Redesigning an antibody against an S4 domain protein

The target, an RNA-binding S4 domain-containing protein from Alphaproteobacteria: MRLDKWLWHARFFKTRSLATRYIEKSRCRIDGRVVDKAHATVAPGMVLTFALGPKVRVVRVVALGERRGPAPEARSLYEEIEPR

The starting antibody Fv: VH: QVQLTESGPGLVAPSQSLSITCTVSGFSLTDHPMHWVRQPPGKGLEWLVVILPAGGKKYNSALKSRLSISKDNSKSQVFLKMNSLQTDDTAMYYCARNMSMNYWGQGTTLTVSS VL: DIELTQSPATLSVTPGDSVSLSCRASQSLSKALHWYQQKSHESPRLLIKYRNELMSGIPSRFSGSGSGTDFTLSINSVETEDFGMYFCQQAYETPLTFGGGTKLEIK

The predicted pose of the binder on its target:
């Protein structure tokens, strides 16, 4: 699945276009590597790093999801990784 | 603190329906996916179904026509129904929490026999 | 559906031996593979998630490796409590599927 679509499915961005623009600023990492292509492939098990406001988020992709569902469903698509 | 407990009828006749319940404590079903998995005696594990926090469902394709999952969030219960039981449906039935299935109940045995 | 083939079906070993258990997938899983242990008369226990993340409380003699279609669970210096069944499970897509298992038994 495309990175921009997944970030939108998981409700990290309100629109897919916002996700696309964020990724193109080279501010997102997949498995520690900086990515700048919104179509970069995301699969379950990969670790994403990105900032939402003042906080850096580190999340593991758990599932891709078939849709951008309600917030509880979206939270089941990932797990937070403790930065400790 | 997190607990999952399966309960069911134990013994049923062929062609009847299975109804089993997973009762949970220490968390809310509105926040966690729940799975059913079965294991025939002396055999491997077979994933049956998941119910997502918002009520979305995904079934094992081979069993989809006979399976139904539901839940009651206020009672902390997840329900599995299986129709048209045959002897090869004899198994231990488990519920499990989260997409990673990191919490499991003890299981409940179903025997399908005349 | 994604098929998982575990080999060997049975491993007979003496405590202290080191072993490797294989799981092969019918398509690429990336890192989305989990390992479970099941001892006699017990529920499955998640040992390793996402190829190589050891669950809390699992001894460090257990490790996982691989990616794509080929995955390995390794046990360095098998202890007597390690005998039992080991299952791999793909978490890449629904329907979720398990391998047929490897029985680790005392020689």
């Amino acid at each position: 699945m495309r990175l921009d679509k997944w970030l939108w499915h998981a409700r990290f961005f309100k629109t897919r276009s916002l996700a696309t623009r964020y990724i193109e600023k080279s501010r997102c990492r997949i498995d520690g590597r900086v990515v700048d292509k919104a179509h970069a492939t995301v699969a379950p098990g990969m670790v994403l790093t990105f900032a939402l406001g003042p906080k850096v988020r580190v999340v593991r992709v758990v599932a891709l999801g078939e849709r951008r569902g309600p917030a509880p469903e979206a939270r089941s698509l990932y797990e937070e990784i403790e930065p400790r | 603190q997190v607990q999952l407990t399966e309960s069911g009828p134990g013994l049923v006749a062929p062609s009847q329906s299975l109804s089993i319940t997973c009762t949970v404590s220490g968390f809310s079903l509105t926040d966690h996916p729940m799975h059913w998995v079965r294991q025939p005696p002396g055999k491997g594990l077979e994933w049956l179904v998941v119910i997502l926090p918002a009520g979305g469902k995904k079934y094992n394709s081979a069993l989809k026509s006979r399976l139904s999952i539901s839940k009651d969030n206020s009672k902390s219960q997840v329900f599995l129904k299986m129709n048209s039981l045959q002897t090869d449906d004899t198994a231990m039935y488990y519920c499990a929490r989260n997409m990673s299935m990191n919490y499991w109940g003890q299981g409940t045995t179903l025997t399908v026999s005349s | 559906d994604i098929e998982l083939t575990q080999s060997p079906a049975t491993l007979s070993v003496t405590p202290g031996d080191s072993v490797s258990l294989s799981c092969r997938a019918s398509q690429s899983l990336s890192k989305a593979l989990h390992w479970y242990q099941q001892k006699s008369h017990e529920s499955p226990r998640l040992l390793i998630k996402y190829r190589n993340e050891l669950m809390s409380g699992i001894p460090s003699r257990f490790s996982g490796s691989g990616s794509g279609t080929d995955f390995t669970l390794s046990i360095n210096s098998v202890e007597t409590e390690d005998f039992g069944m080991y299952f791999c499970q793909q978490a890449y897509e629904t329907p979720l599927t398990f391998g047929g298992g490897t029985k680790l038994e005392i020689k």

Antibody residues carry H: for heavy or L: for light and are numbered sequentially along each chain; target residues have no prefix. The light chain meets the target around P44, G45 and the strand holding R60, with charged neighbors D31 and E79. The heavy chain covers V62, the loop from E66 to P70, and helical P72, E73, R75 and S76.

Every structure and outcome here is a model's prediction, with nothing measured in a lab. Each candidate is built on the incumbent, the best design so far, and compared with it.

1. What do L:L29R, L:K49T and L:Y92W do together? The leucine grazes target P44, the tyrosine rests on it, and the framework lysine forms a salt bridge with E79. The candidate is expected to be a weaker binder. L:R29 and L:W92 make only light contacts and L:T49 has no lasting partner, so the lost bridge and looser hold on P44 are plausible causes.

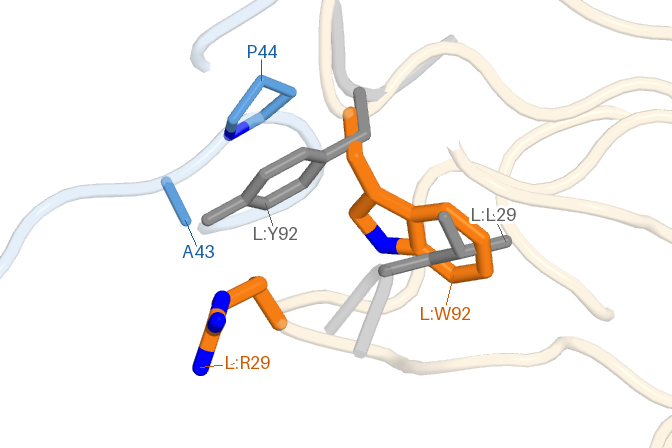
L:Y92W and L:L29R near A43 and P44, with old side chains gray, new ones orange and target residues blue. Here and below, any dashes link polar atoms that lie close in one sampled model; the description keeps to bonds found in a majority of the models.

2. How about L:S30Y, L:K49L and L:Y50T? The serine brushes P44 and M46, the lysine pairs with E79, and the CDR-L2 tyrosine lies across G45, R60 and V62. This combination is computed to be strongly unfavorable. New hydrogen bonds, L:Y30 to D31 and L:T50 to R60, apparently cannot offset losing the salt bridge and the ring's reach to V62.

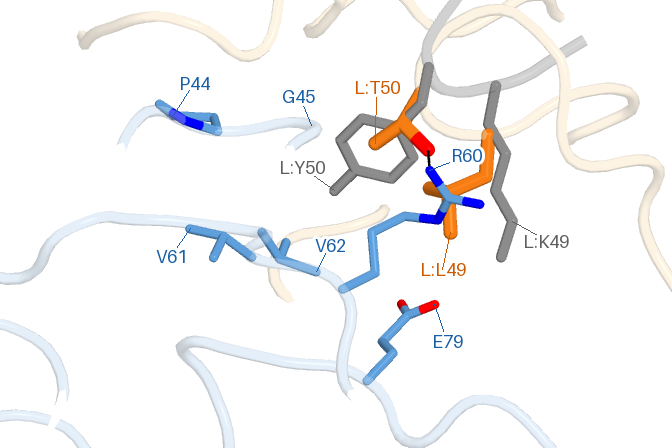
L:Y50T and L:K49L with G45, R60, V62 and E79.

3. What if L:S30Y comes with L:R51I and L:E53D? The serine touches lightly, the arginine has no regular partner, and the glutamate bridges to R60. Predicted binding is about unchanged, and the incumbent stays. L:Y30 bonds to D31 and covers G45 and M46, perhaps balancing losses that include the bridge to R60.

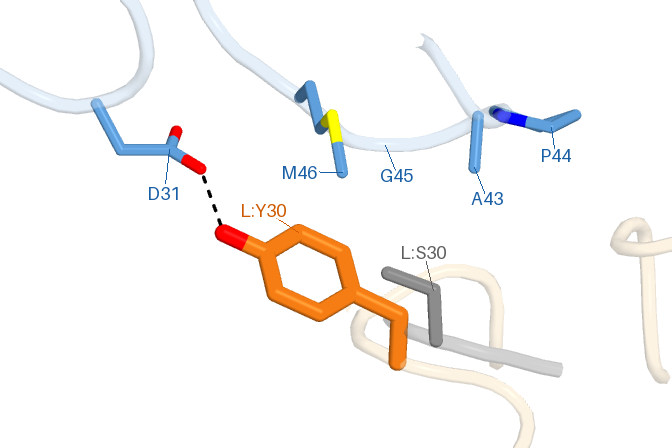
L:S30Y beside D31, G45 and M46.

4. Where do H:K58Y, L:Y50Q and L:A91Y lead? The lysine pairs with E66, the tyrosine spans G45, R60 and V62, and the alanine skims P44 and V62. The candidate is far less likely to bind, by the model, which cannot place it reliably. Lost charge, a lost ring or crowding at L:91 could each contribute.

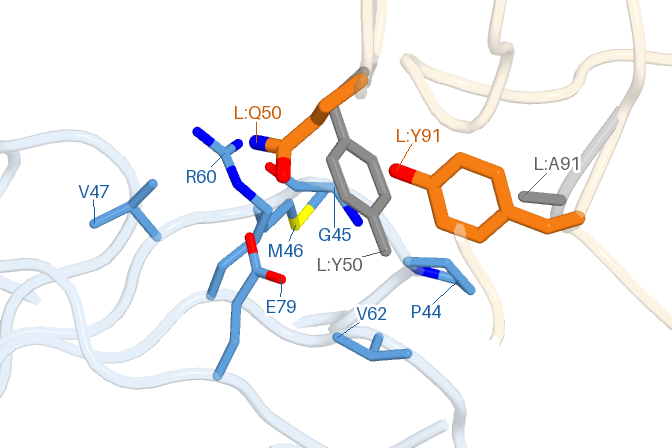
L:Y50Q and L:A91Y laid onto the incumbent's pose, near P44, G45, R60 and V62.

5. What follows from H:P53Y, L:Y50H and L:Y92M? The proline sits against P72 and S76, while the tyrosines cover the G45 patch and P44. A much weaker binder is expected, and its orientation is uncertain. Histidine is aromatic but smaller and more polar, so it may cover the patch poorly, though the other replacements could also be responsible.

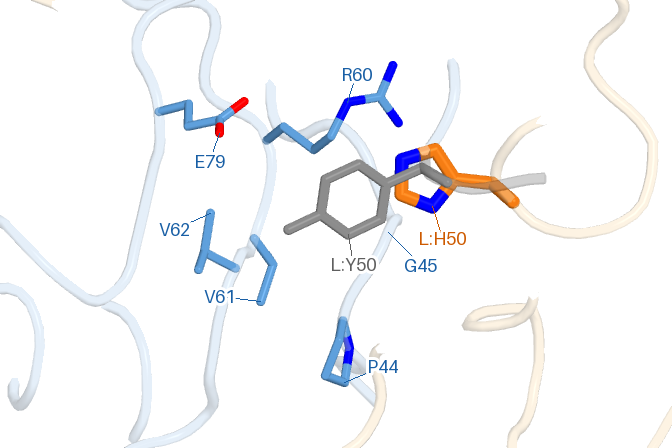
L:Y50H with G45, R60 and V62.

6. How does CDR-H1 take H:T30S and H:P33L? The threonine grazes P72 and the proline leans on S76. The pair is computed to be roughly neutral and is not kept. The first contact disappears and the second loosens, suggesting that neither carries much weight.

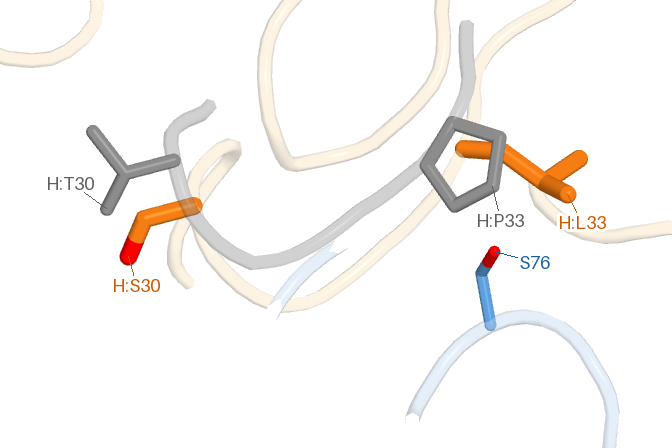
H:P33L and H:T30S with S76.

7. And H:T30G, H:D31Y and L:Y92F? The old residues brush P72, bridge to R75 and rest on P44, respectively. By the model, binding is about as likely as before, so the incumbent remains. H:Y31 trades the bridge for contact with P72. L:F92 still covers P44, so the tyrosine hydroxyl seems dispensable.

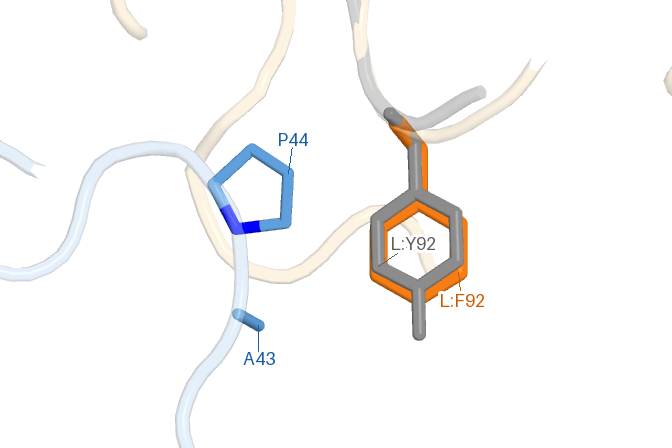
L:Y92F beside A43 and P44.

8. What comes of L:Y50V, L:A91V and L:Y92E? These positions line the surface from P44 to V62, the tyrosines closely and the alanine loosely. The replacements are computed to be highly unfavorable, with no dependable arrangement of the complex. Removing both rings probably strips away much of the light chain's nonpolar contact.

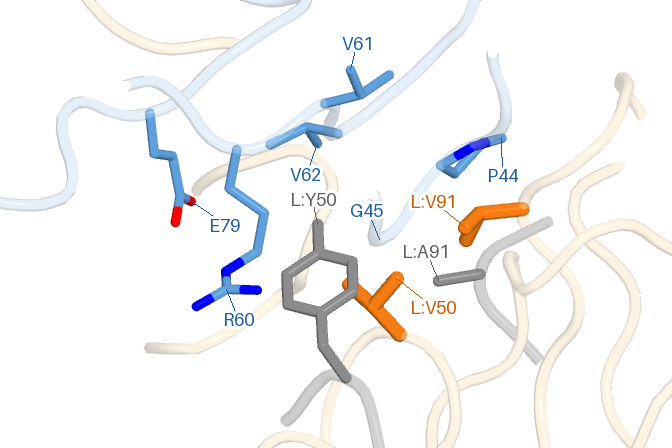
L:Y50V and L:A91V near P44, G45, R60 and V62.

9. How do H:K58R, L:Y50Q and L:E53A fare? The lysine bridges to E66, and both light-chain residues engage R60. This candidate is expected to be a far weaker binder, and the model settles on no clear placement. Arginine preserves the positive charge, so suspicion falls on R60 losing both its aromatic neighbor and its acidic partner.

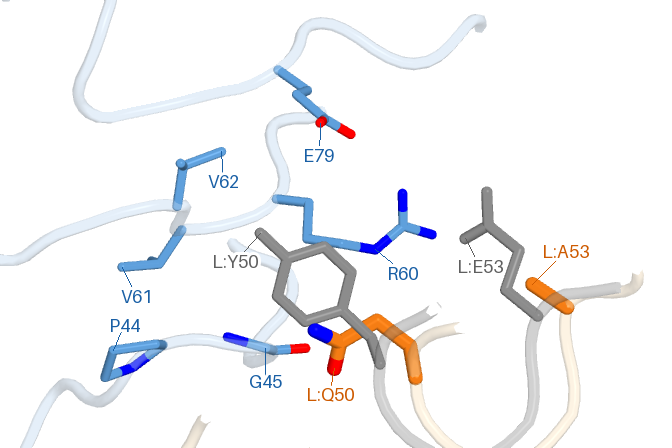
L:Y50Q and L:E53A around G45, R60 and V62.

10. What happens with H:A54G and L:S30R? The CDR-H2 alanine touches P70, and the CDR-L1 serine skims P44 and M46. The candidate is expected to be a stronger binder and becomes the incumbent. The H:G54 backbone hydrogen-bonds to R67 and E73, perhaps because glycine lets the loop draw closer. L:R30 lies against M46 and L:Y92 gains A43, although the H:D31 bridge to R75 and the L:K31 bond to G45 lapse. Either replacement could explain the gain.

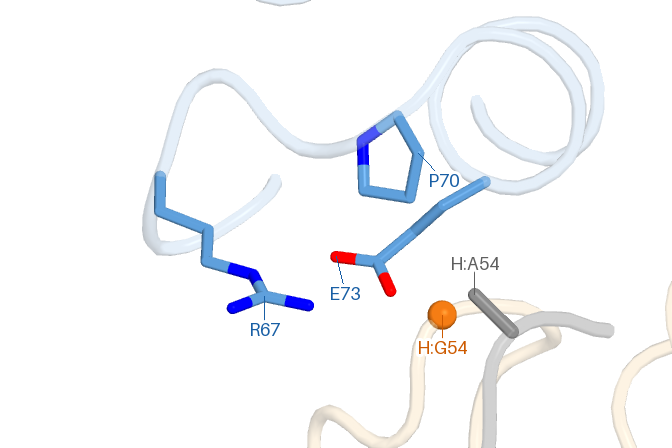
H:A54G with R67, P70 and E73.

11. What about L:L29I and L:K49H? The leucine grazes P44 and the lysine pairs with E79. The result is less likely to bind, by the model. L:I29 drifts out of contact and L:H49 only brushes E79. Some earlier contacts return, but H:G54 loses its bond to R67. Histidine, mostly uncharged at neutral pH, is probably a poor partner for glutamate.

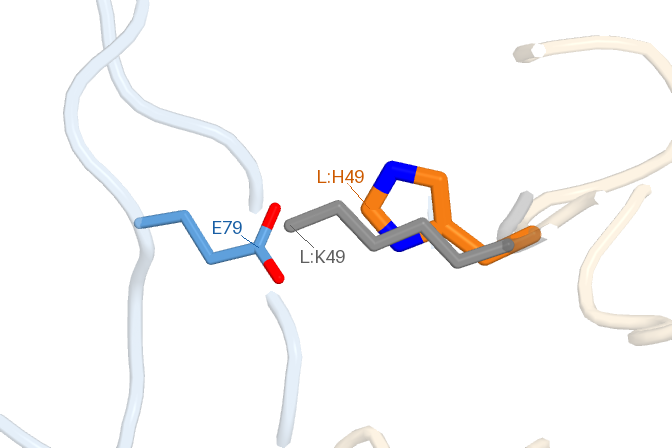
L:K49H beside E79.

12. What is the effect of L:R30G, L:K31D and L:Y92K? The arginine lies on M46, the lysine lightly touches target D31 and G45, and the tyrosine meets A43. The set is computed to be very unfavorable, leaving the binding geometry unresolved. An aspartate near target D31 may be repelled just as two supporting side chains disappear.

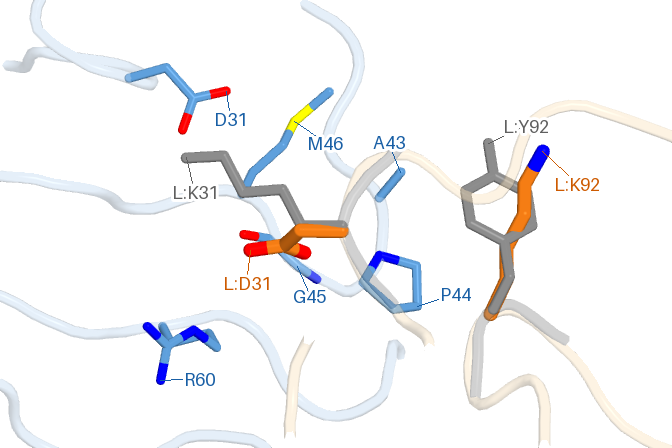
L:K31D and L:Y92K laid onto the incumbent's pose, near D31, A43, P44 and M46.

13. How do L:Y50F and L:Y92R compare? The first tyrosine covers G45 and R60, the second A43. Expected binding strength holds about level, and neither replacement is kept. L:F50 spans P44, G45, R60 and V62, while L:R92 just grazes P44. The ring at L:50 seems to matter more than its hydroxyl, and more than the ring at L:92.

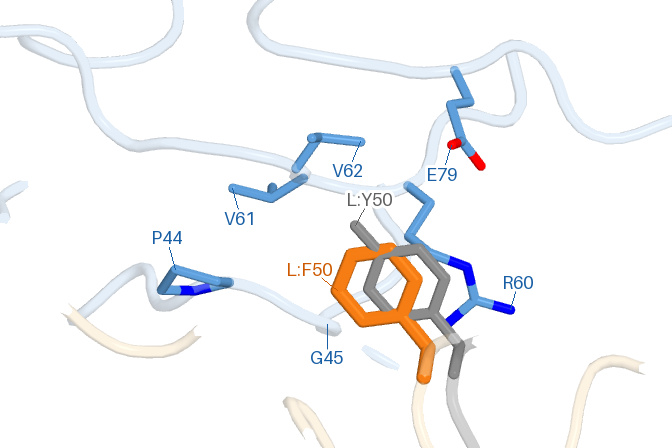
L:Y50F over P44, G45, R60 and V62.

14. What do H:D31E, H:G56T and H:K58S bring? The aspartate brushes P72 and R75, the glycine skims R67 and E73, and the lysine bridges to E66. This candidate is more likely to bind, by the model, and takes over as incumbent. The longer H:E31 bridges to R75, while H:T56 meets E66 and hydrogen-bonds to R67 and E73. Backbone bonds also form from H:G55 to E73 and between L:K31 and target G45. Together these seem to outweigh the lost E66 bridge.

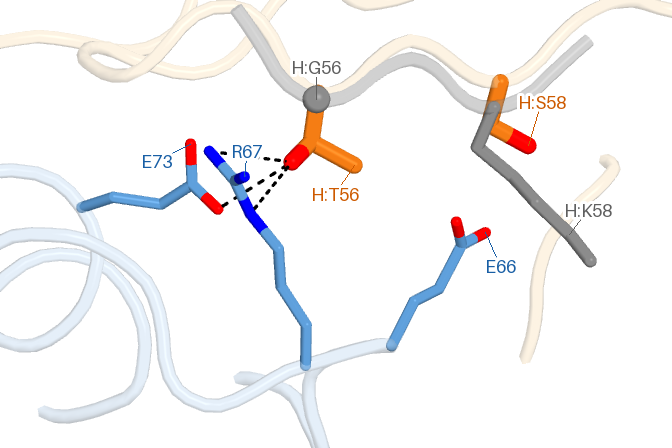
H:G56T and H:K58S with E66, R67 and E73.

15. Where do H:G54K and L:Y50V leave things? The glycine backbone bonds to R67 and E73, and the tyrosine covers G45 and R60. The expectation is a much weaker binder, with no trustworthy placement. Lysine may crowd the loop, and valine may be too short to replace the ring.

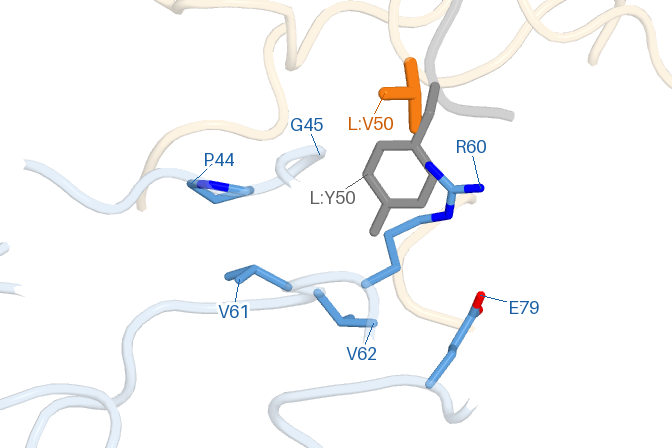
L:Y50V near G45, R60 and V62.

16. What if H:G54K is paired with L:K49Y? The glycine holds R67 and E73, and the light-chain lysine holds E79. Binding is far less likely, by the model, and the complex is again poorly defined. Polar contacts on both chains are at stake, so the loss cannot be pinned on either replacement.

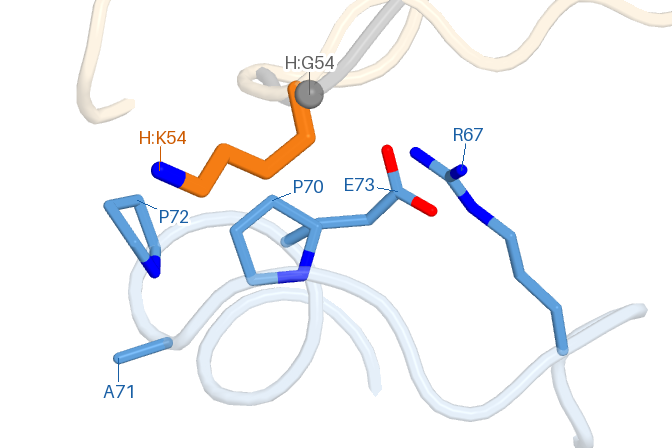
H:G54K laid onto the incumbent's pose, among R67, P70 and E73.

17. How do H:T56D, L:K31G and L:Y50F play out? The threonine engages E66, R67 and E73, the lysine D31 and G45, and the tyrosine G45 and R60. The combination is computed to be about neutral, so the incumbent stands. H:D56 meets R67 and bonds to E73 through its backbone despite their like charges, and L:F50 adds V62. L:G31 gives up the lysine's contacts, but relief from repulsion by R60 may partly compensate.

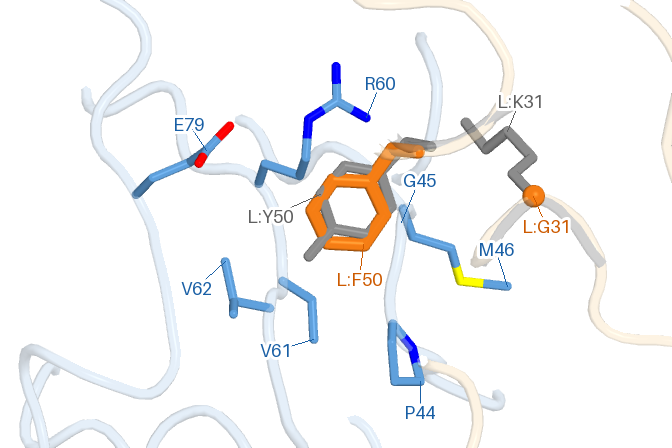
L:Y50F and L:K31G near G45, R60 and V62.

18. What results from H:T30A, H:G55D and H:S100L? The threonine grazes P72, the glycine backbone bonds to E73, and the CDR-H3 serine has no stable partner. The trio is computed to be favorable and is carried forward. H:A30 and H:D55 touch only lightly and H:L100 makes no lasting contact, while H:M99 takes over S76 from H:P53. These contacts do not clearly explain the gain.

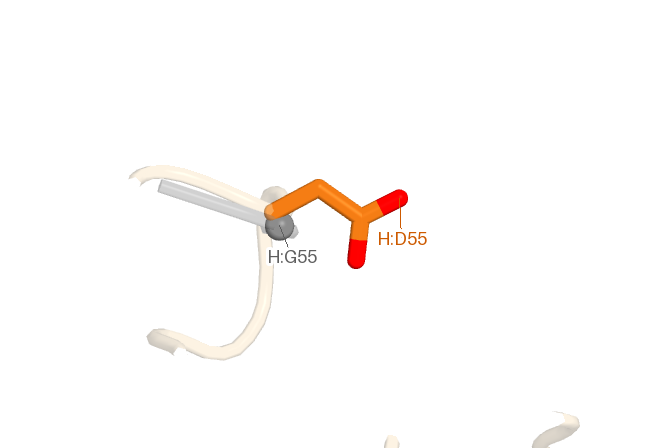
H:G55D, with no target residue close enough to be drawn.

Candidate 18 is the best overall, with a confidently modelled interface, and is expected to be a much stronger binder than the start. It carries H:T30A, H:D31E, H:A54G, H:G55D, H:G56T, H:K58S, H:S100L and L:S30R.

Its sequence: VH: QVQLTESGPGLVAPSQSLSITCTVSGFSLAEHPMHWVRQPPGKGLEWLVVILPGDTKSYNSALKSRLSISKDNSKSQVFLKMNSLQTDDTAMYYCARNMLMNYWGQGTTLTVSS VL: DIELTQSPATLSVTPGDSVSLSCRASQSLRKALHWYQQKSHESPRLLIKYRNELMSGIPSRFSGSGSGTDFTLSINSVETEDFGMYFCQQAYETPLTFGGGTKLEIK

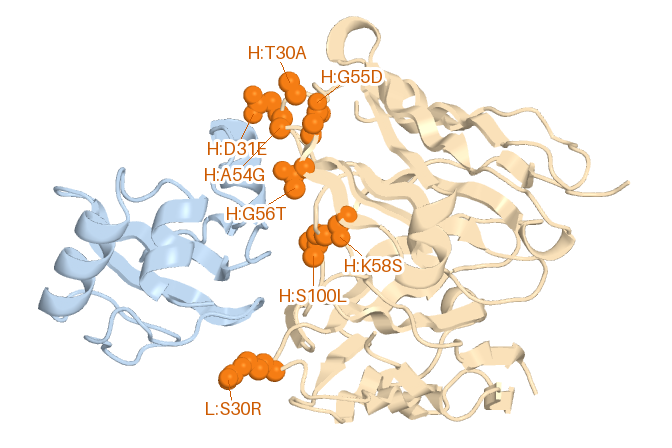
The final complex, with the target pale blue, the antibody pale orange and side chains that differ from the start as orange spheres.

So what does this target want? Replacements always came in groups, so the lessons are inferences. On the light chain, the predictions favor tyrosine or phenylalanine at L:50 over G45 and R60, and lysine at L:49 for E79. Every candidate with another residue at either position fares worse. In support, L:R30 covers M46, L:E53 pairs with R60, and the more tolerant L:92 meets A43 and P44.

On the heavy chain, they favor glycine at H:54 and threonine at H:56, both hydrogen-bonding to R67 and E73, with glutamate at H:31 reaching R75 and methionine at H:99 against V62 and S76. The salt bridge to E66 appears expendable. They argue against a smaller or more polar residue at L:50, losing the charge at L:49, lysine at H:54, and an acid at L:31 beside the target's own D31.